# Designing an antibody against a DUF2185 protein

How can one antibody satisfy a cluster of negative charges, a water-repelling patch and exposed backbone all at once? That is the problem posed by this site on a DUF2185 domain-containing protein from Comamonadaceae. All structures and binding outcomes here are computed, and none is measured.

Target: MTWNFLQPRNLAVITTNRVVAGENEVLHVSHDEDDGGWQFLDGAAFAEADALVVGLGRMIDSDPTLAELADLPEGFVAKRRSKSDAWVRERRV

Starting antibody Fv: VH: QVQLVQSGAEMKKPGSSVKVSCKASGGTFSDDTIDWVRQAPGQGLEWMGGIDMEDGETKYAEKFQGRLTITADRATNTAYMELSSLRFEDTAIYYCARRRKLGSSILFYPYWGQGTLVTVSS VL: DIVMTQSPLSLPVTPGEPASISCRSNQSLEGTGNIIYLNWYLQRPGQSPQVLIYFATFLAPGVPDRFSGSGSGTDFTLKISRVEAEDVGVYYCMQFKTPPYTFGPGTKVDIK

This is the structural model for those sequences.
């Protein structure tokens, strides 16, 4: 698998325990303008309740479809309805 | 970019008090905790306490209990520390630093203020 | 209180060479889920501290990947694979498992 991100595999990124457990899919990704960080979330209303920090590489290894977002600019969010749907990118207000 | 901007340097006499401000500006802001960390000349970093900007809850290191008061003004995104009964050993650079809450996790200090030098001398 | 120690306290380095800094706590910094409540910070001369590593091993955004962290339990290491001139400063480990939050004494990295 080719590594497409500019950031290294051990970059600190934010996800949730349910995503890591495989209970929920990653459906919302942000590349934050605030701190340059990345979030990989399931889009549920309570995503912040069980936030975890993991390495970027772990997220890509568990779901290779995330590699498509390697060029997502800071300040942007990518959303999809399911793992089989295309990402829709938008600037976060 | 989130920035933490602190008030300017202070010259104080022993026995007096100092109040230092820390204003958060820029970027997207959430209800986080602002901690205060000081550094005496040539020394390391020492956590003093902090305030939850959402509910105003404070925590203090036991060493500073009774002398340190931390407050916040949420309308202006500003935290304050006031240290009373100043001693020569309170000469230090005082930093504010943000704890970012992430559900059950906390990111300690992605952002620091520029520091405020407080000099205590006769 | 959790006591943090660092070794060495002073580390003269040659640019281009690797460097390694040790941090030790007197209590385990591991929590549930194997989370490690240990961060690393660099304070360059005349500047505020900046975070390098979260949770012992994860690189903070914007920090060069020549920095890496490892360790578990009570023993932790920060490595710089190839030291550059901009890496001069004082490196601190910090525990945030239990208040009061405590820092190591610092390791001053300087060019020989």
């Amino acid at each position: 698998m080719t590594w497409n991100f500019l950031q290294p595999r051990n970059l600190a990124v934010i996800t949730t325990n349910r995503v890591v457990a495989g209970e929920n899919e990653v459906l919302h990704v942000s590349h934050d303008e605030d701190d340059g960080g990345w979030q990989f979330l399931d889009g549920a209303a309570f995503a912040e309740a069980d936030a975890l920090v993991v390495g970027l590489g772990r997220m890509i290894d568990s779901d290779p479809t995330l590699a498509e977002l390697a060029d997502l600019p800071e300040g942007f969010v990518a959303k999809r309805r399911s793992k089989s749907d295309a990402w829709v990118r938008e600037r976060r207000v | 970019q989130v920035q933490l901007v602190q008030s300017g340097a202070e010259m104080k006499k022993p026995g007096s008090s100092v109040k230092v401000s820390c204003k958060a500006s820029g970027g997207t802001f959430s209800d986080d905790t602002i901690d205060w960390v000081r550094q005496a000349p040539g020394q390391g970093l020492e956590w003093m306490g902090g305030i939850d900007m959402e509910d105003g809850e404070t925590k203090y290191a036991e060493k500073f209990q009774g002398r340190l008061t931390i407050t916040a003004d949420r309308a202006t995104n500003t935290a304050y520390m006031e240290l009373s009964s100043l001693r020569f050993e309170d000469t230090a650079i005082y930093y504010c630093a943000r704890r970012r809450k992430l559900g059950s996790s906390i990111l300690f200090y992605p952002y620091w203020g520029q520091g405020t030098l407080v000099t205590v001398s006769s | 209180d959790i006591v943090m120690t660092q070794s060495p306290l002073s580390l003269p380095v040659t640019p281009g060479e690797p460097a390694s800094i040790s941090c030790r706590s007197n209590q385990s910094l591991e929590g549930t889920g194997n989370i490690i409540y240990l961060n690393w910070y660099l304070q360059r001369p005349g500047q505020s501290p900046q975070v390098l590593i979260y949770f012992a091993t994860f690189l903070a955004p914007g920090v060069p990947d020549r920095f890496s962290g490892s360790g578990s339990g009570t023993d932790f290491t920060l490595k710089i694979s190839r030291v550059e001139a901009e890496d001069v400063g004082v490196y601190y480990c910090m525990q945030f498992k239990t208040p009061p939050y405590t820092f190591g004494p610092g390791t001053k990295v300087d060019i020989k």

Residues are numbered sequentially along each chain. Antibody residues are marked VH or VL, and unmarked ones belong to the target.

At the start, VH Arg100 in CDR-H3 forms a salt bridge with Asp35, while VH Tyr111 hydrogen-bonds to the backbone of Asp34 and Asp35. In CDR-L2, VL Phe58 covers Ala12, Val53, Val54 and Gly55, and VL Leu59 pairs its backbone with those of Asn10 and Ala12.

## 1. VH Leu107Pro, VL Phe55Leu and VL Leu59Val

What happens when these three hydrophobic residues change shape?

The mutant ranks far lower than the starting design. Originally, VL Phe55 rests on Val53, VL Leu59 lies against Pro8 and Asn10, and VH Leu107 grazes Val53. The mutant cannot be placed reliably on the target, so its contacts cannot explain the result.

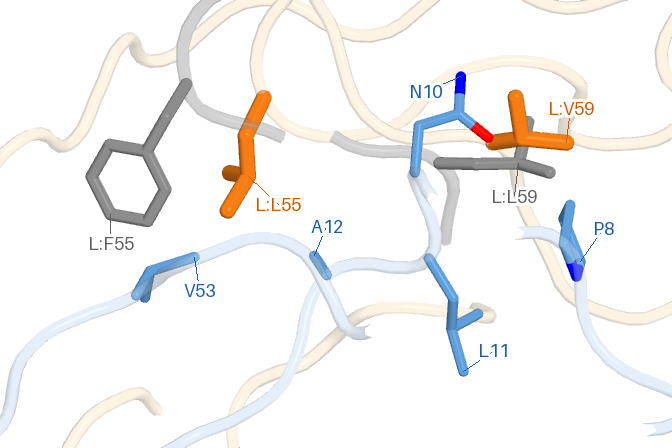
VL Leu59Val and VL Phe55Leu near Pro8, Asn10, Ala12 and Val53, with old side chains gray, new ones orange and target residues blue. The close-ups each come from a single predicted structure, whose polar contacts are dashed; the text follows the consensus of the predictions, so the two can differ.

## 2. VH Arg100Asp and VL Pro61Met

How does a charge reversal fare alongside a proline replacement?

Predicted affinity falls sharply, and no dependable binding geometry emerges. An aspartate at VH 100 would plausibly repel Asp35, the arginine's former partner. Methionine may also disturb the fit of VL Pro61 against Leu11, Gly36 and Gly37.

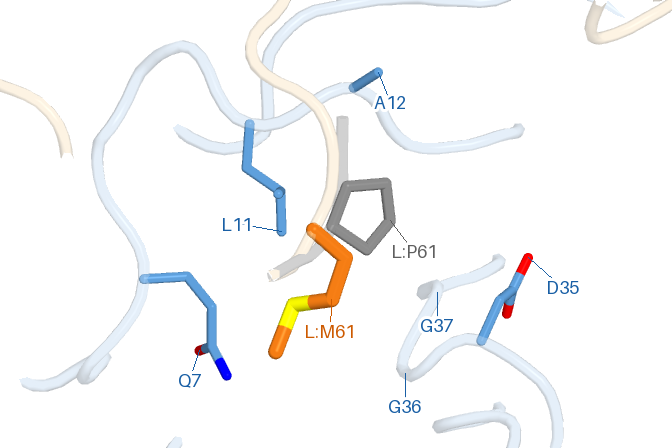
VL Pro61Met beside Leu11, Gly36 and Gly37.

## 3. VH Ser104Pro, VL Tyr54His and VL Pro61Phe

What follows from these changes in CDR-H3, the VL framework and CDR-L2?

The mutant is predicted to bind much worse. VL Phe61 meets Asp35 and Gly36 but gives up Leu11 and Gly37, suggesting that the compact proline fits better. VL His54 only brushes Ala12, where tyrosine packs, and VH 104 stays marginal with either residue.

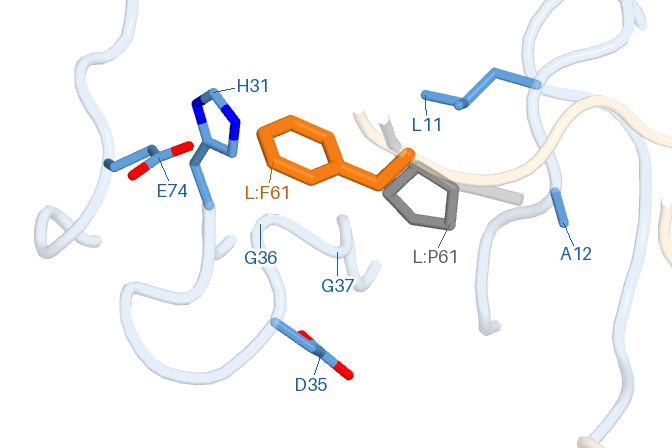
VL Pro61Phe near Leu11, Asp35, Gly36 and Gly37.

## 4. VH Leu102Phe and VL Ile35Val

What comes of enlarging a CDR-H3 side chain and trimming one in CDR-L1?

The pair is predicted to stabilize the complex, and this becomes the best design so far. VH Phe102 reaches Ile14, where leucine has no lasting contact, while VL Val35 loses only a faint touch on Leu52. Burying more hydrophobic surface is a likely benefit, though neither mutation is tested alone.

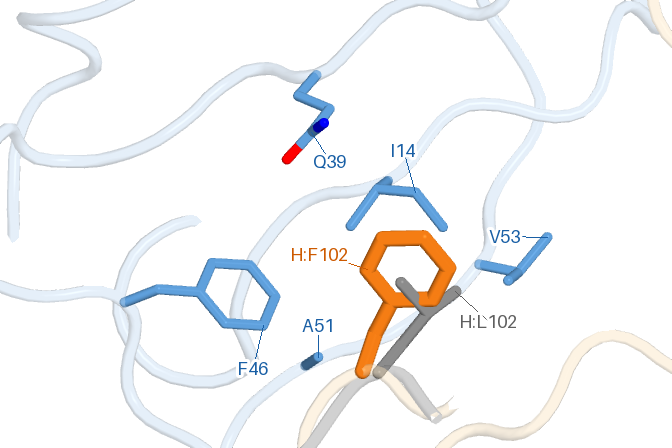
VH Leu102Phe with Ile14, Gln39 and Phe46.

## 5. VH Gly103Ser and VH Ser104Ala

How does the design respond to two small changes in CDR-H3?

It ranks far below the best design so far. The antibody shifts, and VH Ser103 hydrogen-bonds to Asp35. However, VH 104 loses its hydrogen bonds to the Glu48 and Ala49 backbone, VH Ser105 loses its bond to Ala51, and VH Phe102 leaves Ile14. The new bond apparently cannot compensate.

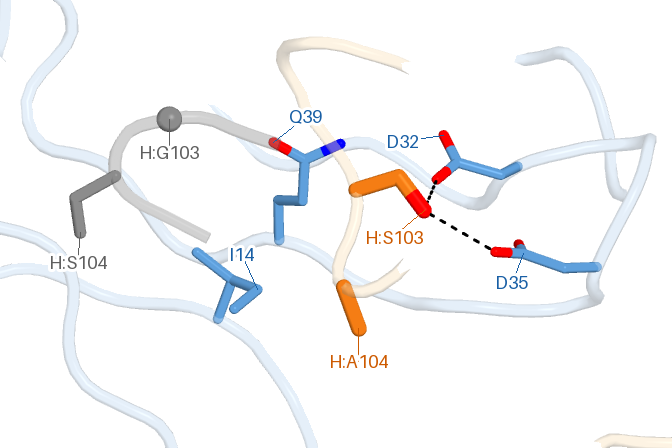
VH Gly103Ser and VH Ser104Ala near Ile14, Asp32, Asp35 and Gln39, with the old antibody overlaid on the new pose.

## 6. VH Ser104Ile and VL Leu59Glu

What if one backbone-pairing residue turns hydrophobic and another acidic?

These mutations are predicted to destabilize the complex greatly. Both positions keep their backbone pairing, but VH Ile104 lacks a hydroxyl and loses the bond to Ala49. VL Glu59 and nearby VL Asp65 both part from Pro8, perhaps because a second acid suits that nonpolar ring poorly.

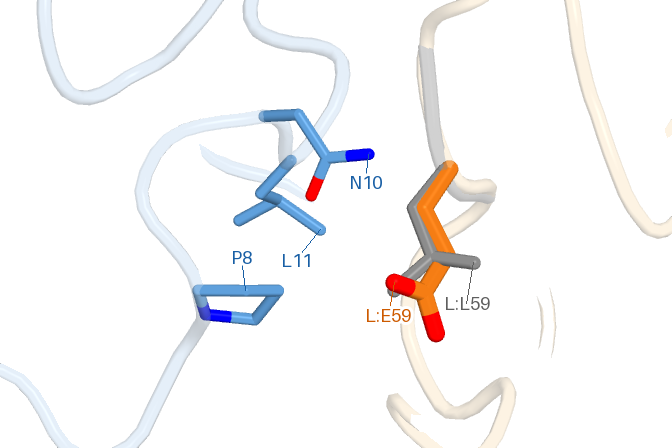
VL Leu59Glu beside Pro8, Asn10 and Leu11.

## 7. VH Arg100Lys and VL Val35Gln

What does exchanging one base for another do, together with an amide in CDR-L1?

Predicted affinity rises, making this the best design so far. VH Lys100 forms salt bridges with Asp32, Asp34 and Asp35, whereas arginine reaches only Asp35. VL Gln35, unlike valine, lies against Leu52 and hydrogen-bonds to the Val53 backbone. Either could drive the gain.

Elsewhere, VH Ile106 settles onto Ala51 and Val53, and VH Tyr111 onto Asp34, while VH Ser105 releases Ala51 and VL Leu59 releases Pro8.

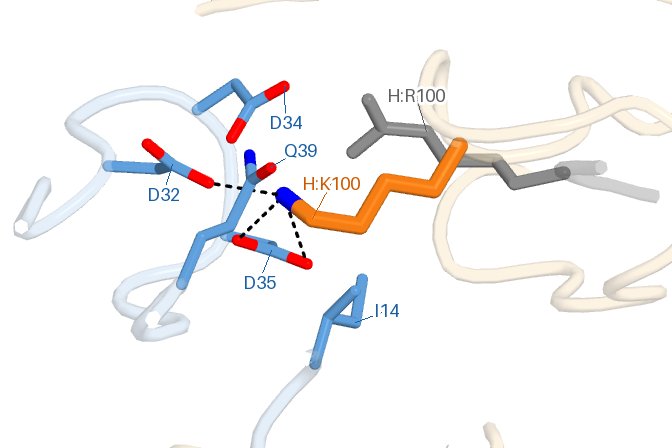
VH Arg100Lys with Asp32, Asp34 and Asp35.

## 8. VL Phe58Leu and VL Ala60Val

How do two hydrophobic substitutions in CDR-L2 compare with the best design so far?

The mutant is far inferior by the score. VL Leu58 keeps Ala12, Val53 and Val54 but misses Gly55, while VL 60 still only skims Leu11. VH Lys100 also loses its bridges to Asp32 and Asp34. The broad aromatic ring may help seat the whole antibody.

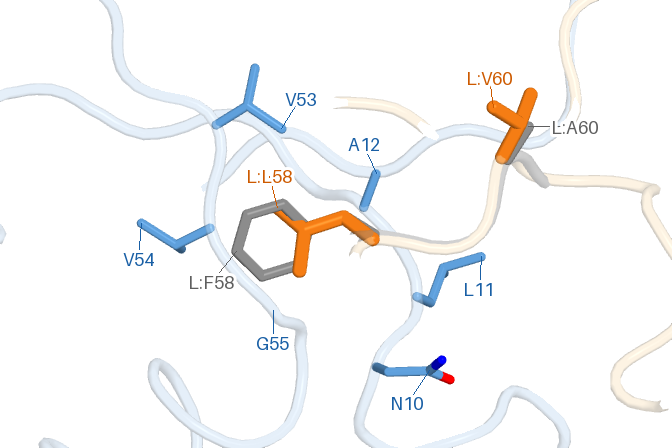
VL Phe58Leu and VL Ala60Val near Leu11, Ala12, Val53 and Gly55.

## 9. VH Gly103Ala, VH Ser105Tyr and VL Ala60Leu

What is the effect of enlarging three lightly engaged residues?

The mutant ranks much lower. VH Ala103 gains Phe46 and VH Tyr105 gains Leu52 and Val53, but VH Ile106 leaves Ala51. VL Leu60 remains marginal at Leu11. Crowding is possible, although the contacts do not explain so large a drop.

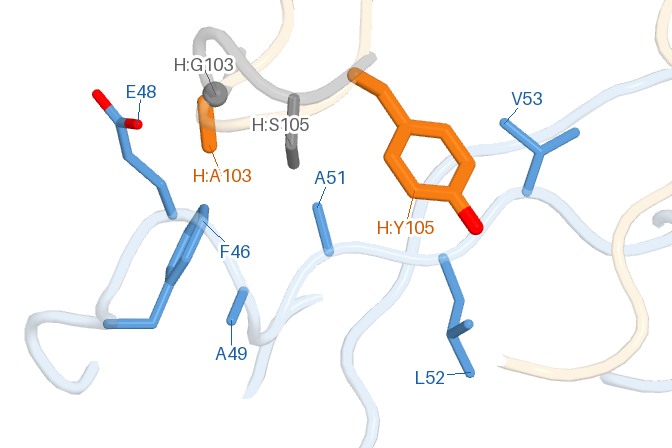
VH Gly103Ala and VH Ser105Tyr near Phe46, Ala51, Leu52 and Val53.

## 10. VH Phe102Lys, VH Pro110Arg and VL Ala60Val

What happens with two more positive charges and a valine in CDR-L2?

Predicted affinity is essentially unchanged, so the best design so far stays. VH Lys102 trades packing on Ile14 and Leu41 for a glancing contact with Gln39, and VH Tyr111 stops packing on Asp34. VH Arg110, like proline, hardly meets Asp35, so neither charge finds a salt bridge. VL Val60, still just grazing Leu11, seems tolerable, which points to VL Phe58Leu as the trouble in mutant 8.

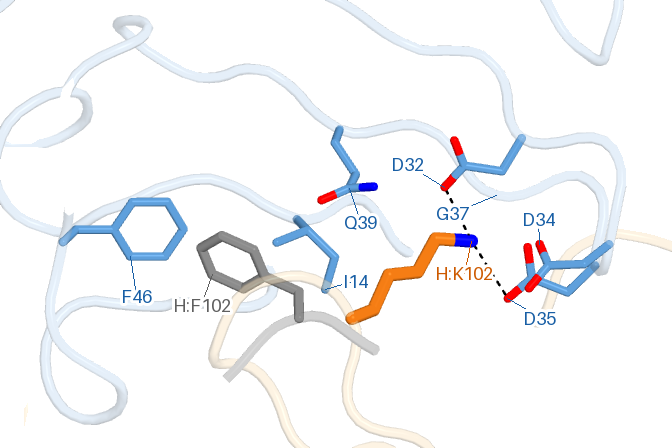
VH Phe102Lys near Ile14, Asp35 and Gln39.

## 11. VH Ser105Gly and VH Phe108Tyr

Does moving a hydroxyl within CDR-H3 matter?

The mutant ranks about level and is not kept. VH Gly105 drops a slight contact with Glu48, and VH Tyr108 loses the phenylalanine's packing on Ile14 and Val53. Those contacts appear dispensable.

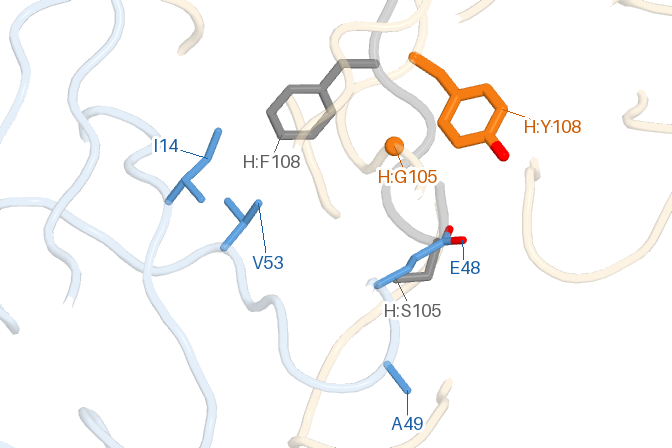
VH Ser105Gly and VH Phe108Tyr with Ile14, Glu48 and Val53.

## 12. VH Gly103Val, VL Gly33Asp and VL Phe55Tyr

What results from replacing two glycines and adding a ring hydroxyl?

The mutant is predicted to bind about as well, and the best design so far stands. VH Val103 packs against Phe46, so glycine is evidently not essential there. VL Asp33 stays at the fringe of Leu52, and VL Tyr55 preserves the ring's contact with Val53.

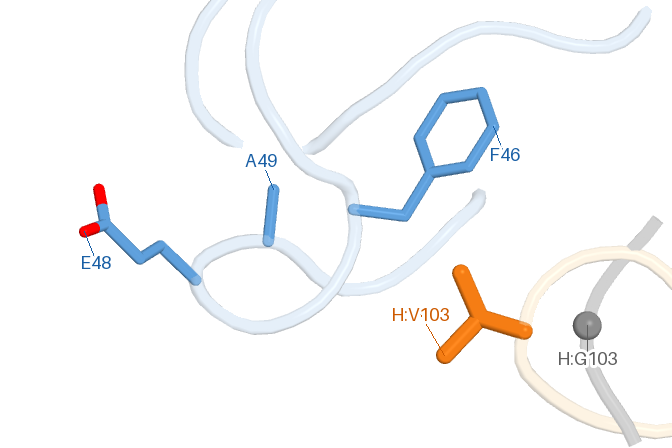
VH Gly103Val beside Phe46, Glu48 and Ala49.

## 13. VH Ile106Val, VH Phe108Ile and VL Asn34Asp

How do two smaller hydrophobic residues and a new acid fare?

The score hardly moves, and the mutations are not carried forward. VH Val106 keeps Val53 but loses Ala51, and VH Ile108 gives up Ile14 and Val53. VL 34 has no stable contact either way. Some trimming of CDR-H3 seems acceptable.

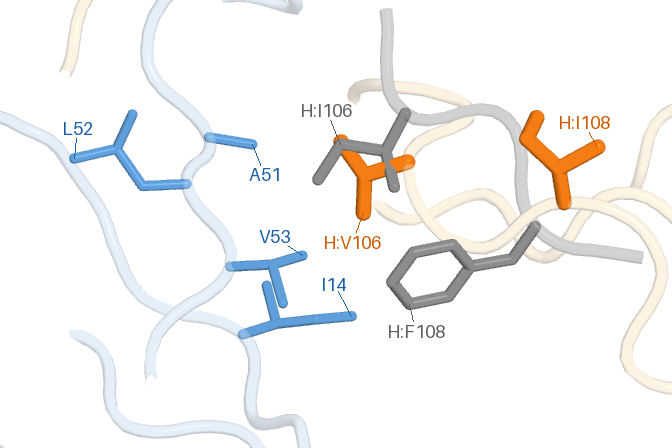
VH Ile106Val and VH Phe108Ile near Ile14, Ala51 and Val53.

## 14. VH Ile106Phe, VL Gln35Ala and VL Leu59Gln

What if one glutamine is removed, another added, and a ring introduced?

Predicted affinity falls steeply. VH Phe106 and VL Gln59 retain their predecessors' contacts, but VL Ala35 loses both Leu52 and the hydrogen bond to Val53. That is the clearest loss, though the other mutations may contribute.

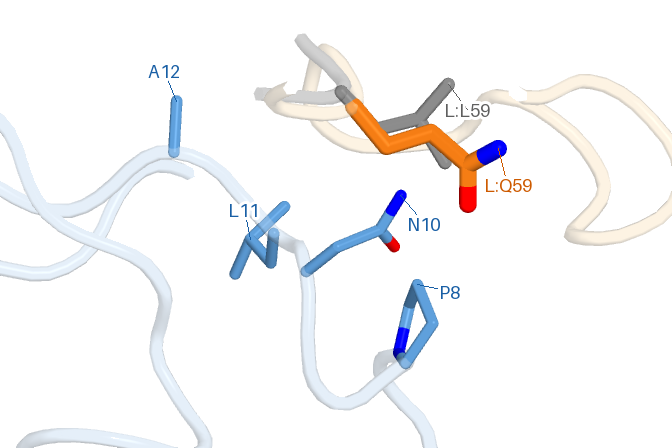
VL Leu59Gln with Pro8, Asn10, Leu11 and Ala12.

## 15. VH Phe108Leu, VL Gly33Tyr and VL Thr57Ser

What follows when CDR-H3 loses a ring, CDR-L1 gains one and CDR-L2 sheds a methyl?

The mutant is superior by the score and becomes the best design so far. VL Tyr33 packs against Asn17 and Leu52, where glycine only grazes Leu52, and VH Phe102 gains Arg92. VH Leu108 leaves Ile14 and Val53, while VL 57 still just brushes Asn10. The tyrosine's added coverage is a plausible, but not isolated, cause.

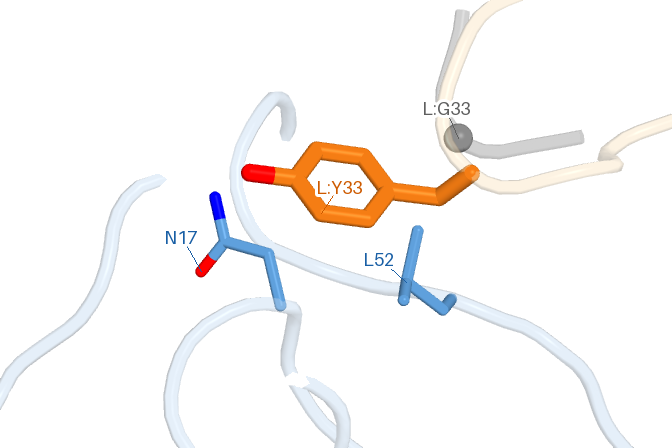
VL Gly33Tyr beside Asn17 and Leu52.

## What the target wants

Mutant 15 is the best overall, ranking far above the start with a confidently predicted interface. It carries VH Arg100Lys, Leu102Phe and Phe108Leu, and VL Gly33Tyr, Ile35Gln and Thr57Ser.

Final design: VH: QVQLVQSGAEMKKPGSSVKVSCKASGGTFSDDTIDWVRQAPGQGLEWMGGIDMEDGETKYAEKFQGRLTITADRATNTAYMELSSLRFEDTAIYYCARRKKFGSSILLYPYWGQGTLVTVSS VL: DIVMTQSPLSLPVTPGEPASISCRSNQSLEGTYNQIYLNWYLQRPGQSPQVLIYFASFLAPGVPDRFSGSGSGTDFTLKISRVEAEDVGVYYCMQFKTPPYTFGPGTKVDIK

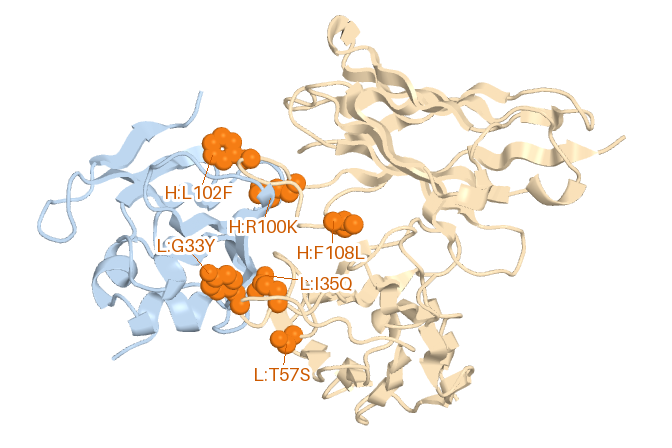
The whole final complex, with the target pale blue, the antibody pale orange and side chains that differ from the start as orange spheres.

The predictions favor positive charge placed directly at Asp32, Asp34 and Asp35, supplied by VH Lys100 and supported at Asp34 by VH Arg98 and VH Tyr111. Around Ala12 and the strand from Ala51 to Gly55, they favor aromatic rings at VL 33, 55 and 58 and a branched hydrophobic residue at VH 106. Exposed backbone is met by VL Gln35 at Val53 and by the main chain of VL Leu59 at Asn10 and Ala12. VH 108 tolerates several side chains.

The predictions argue against an acid at VH 100, a smaller residue at VL 58, alanine at VL 35, and replacing VL Leu59, VL Pro61 or VH Ser104. Each warning is an inference from mutants that carry several changes.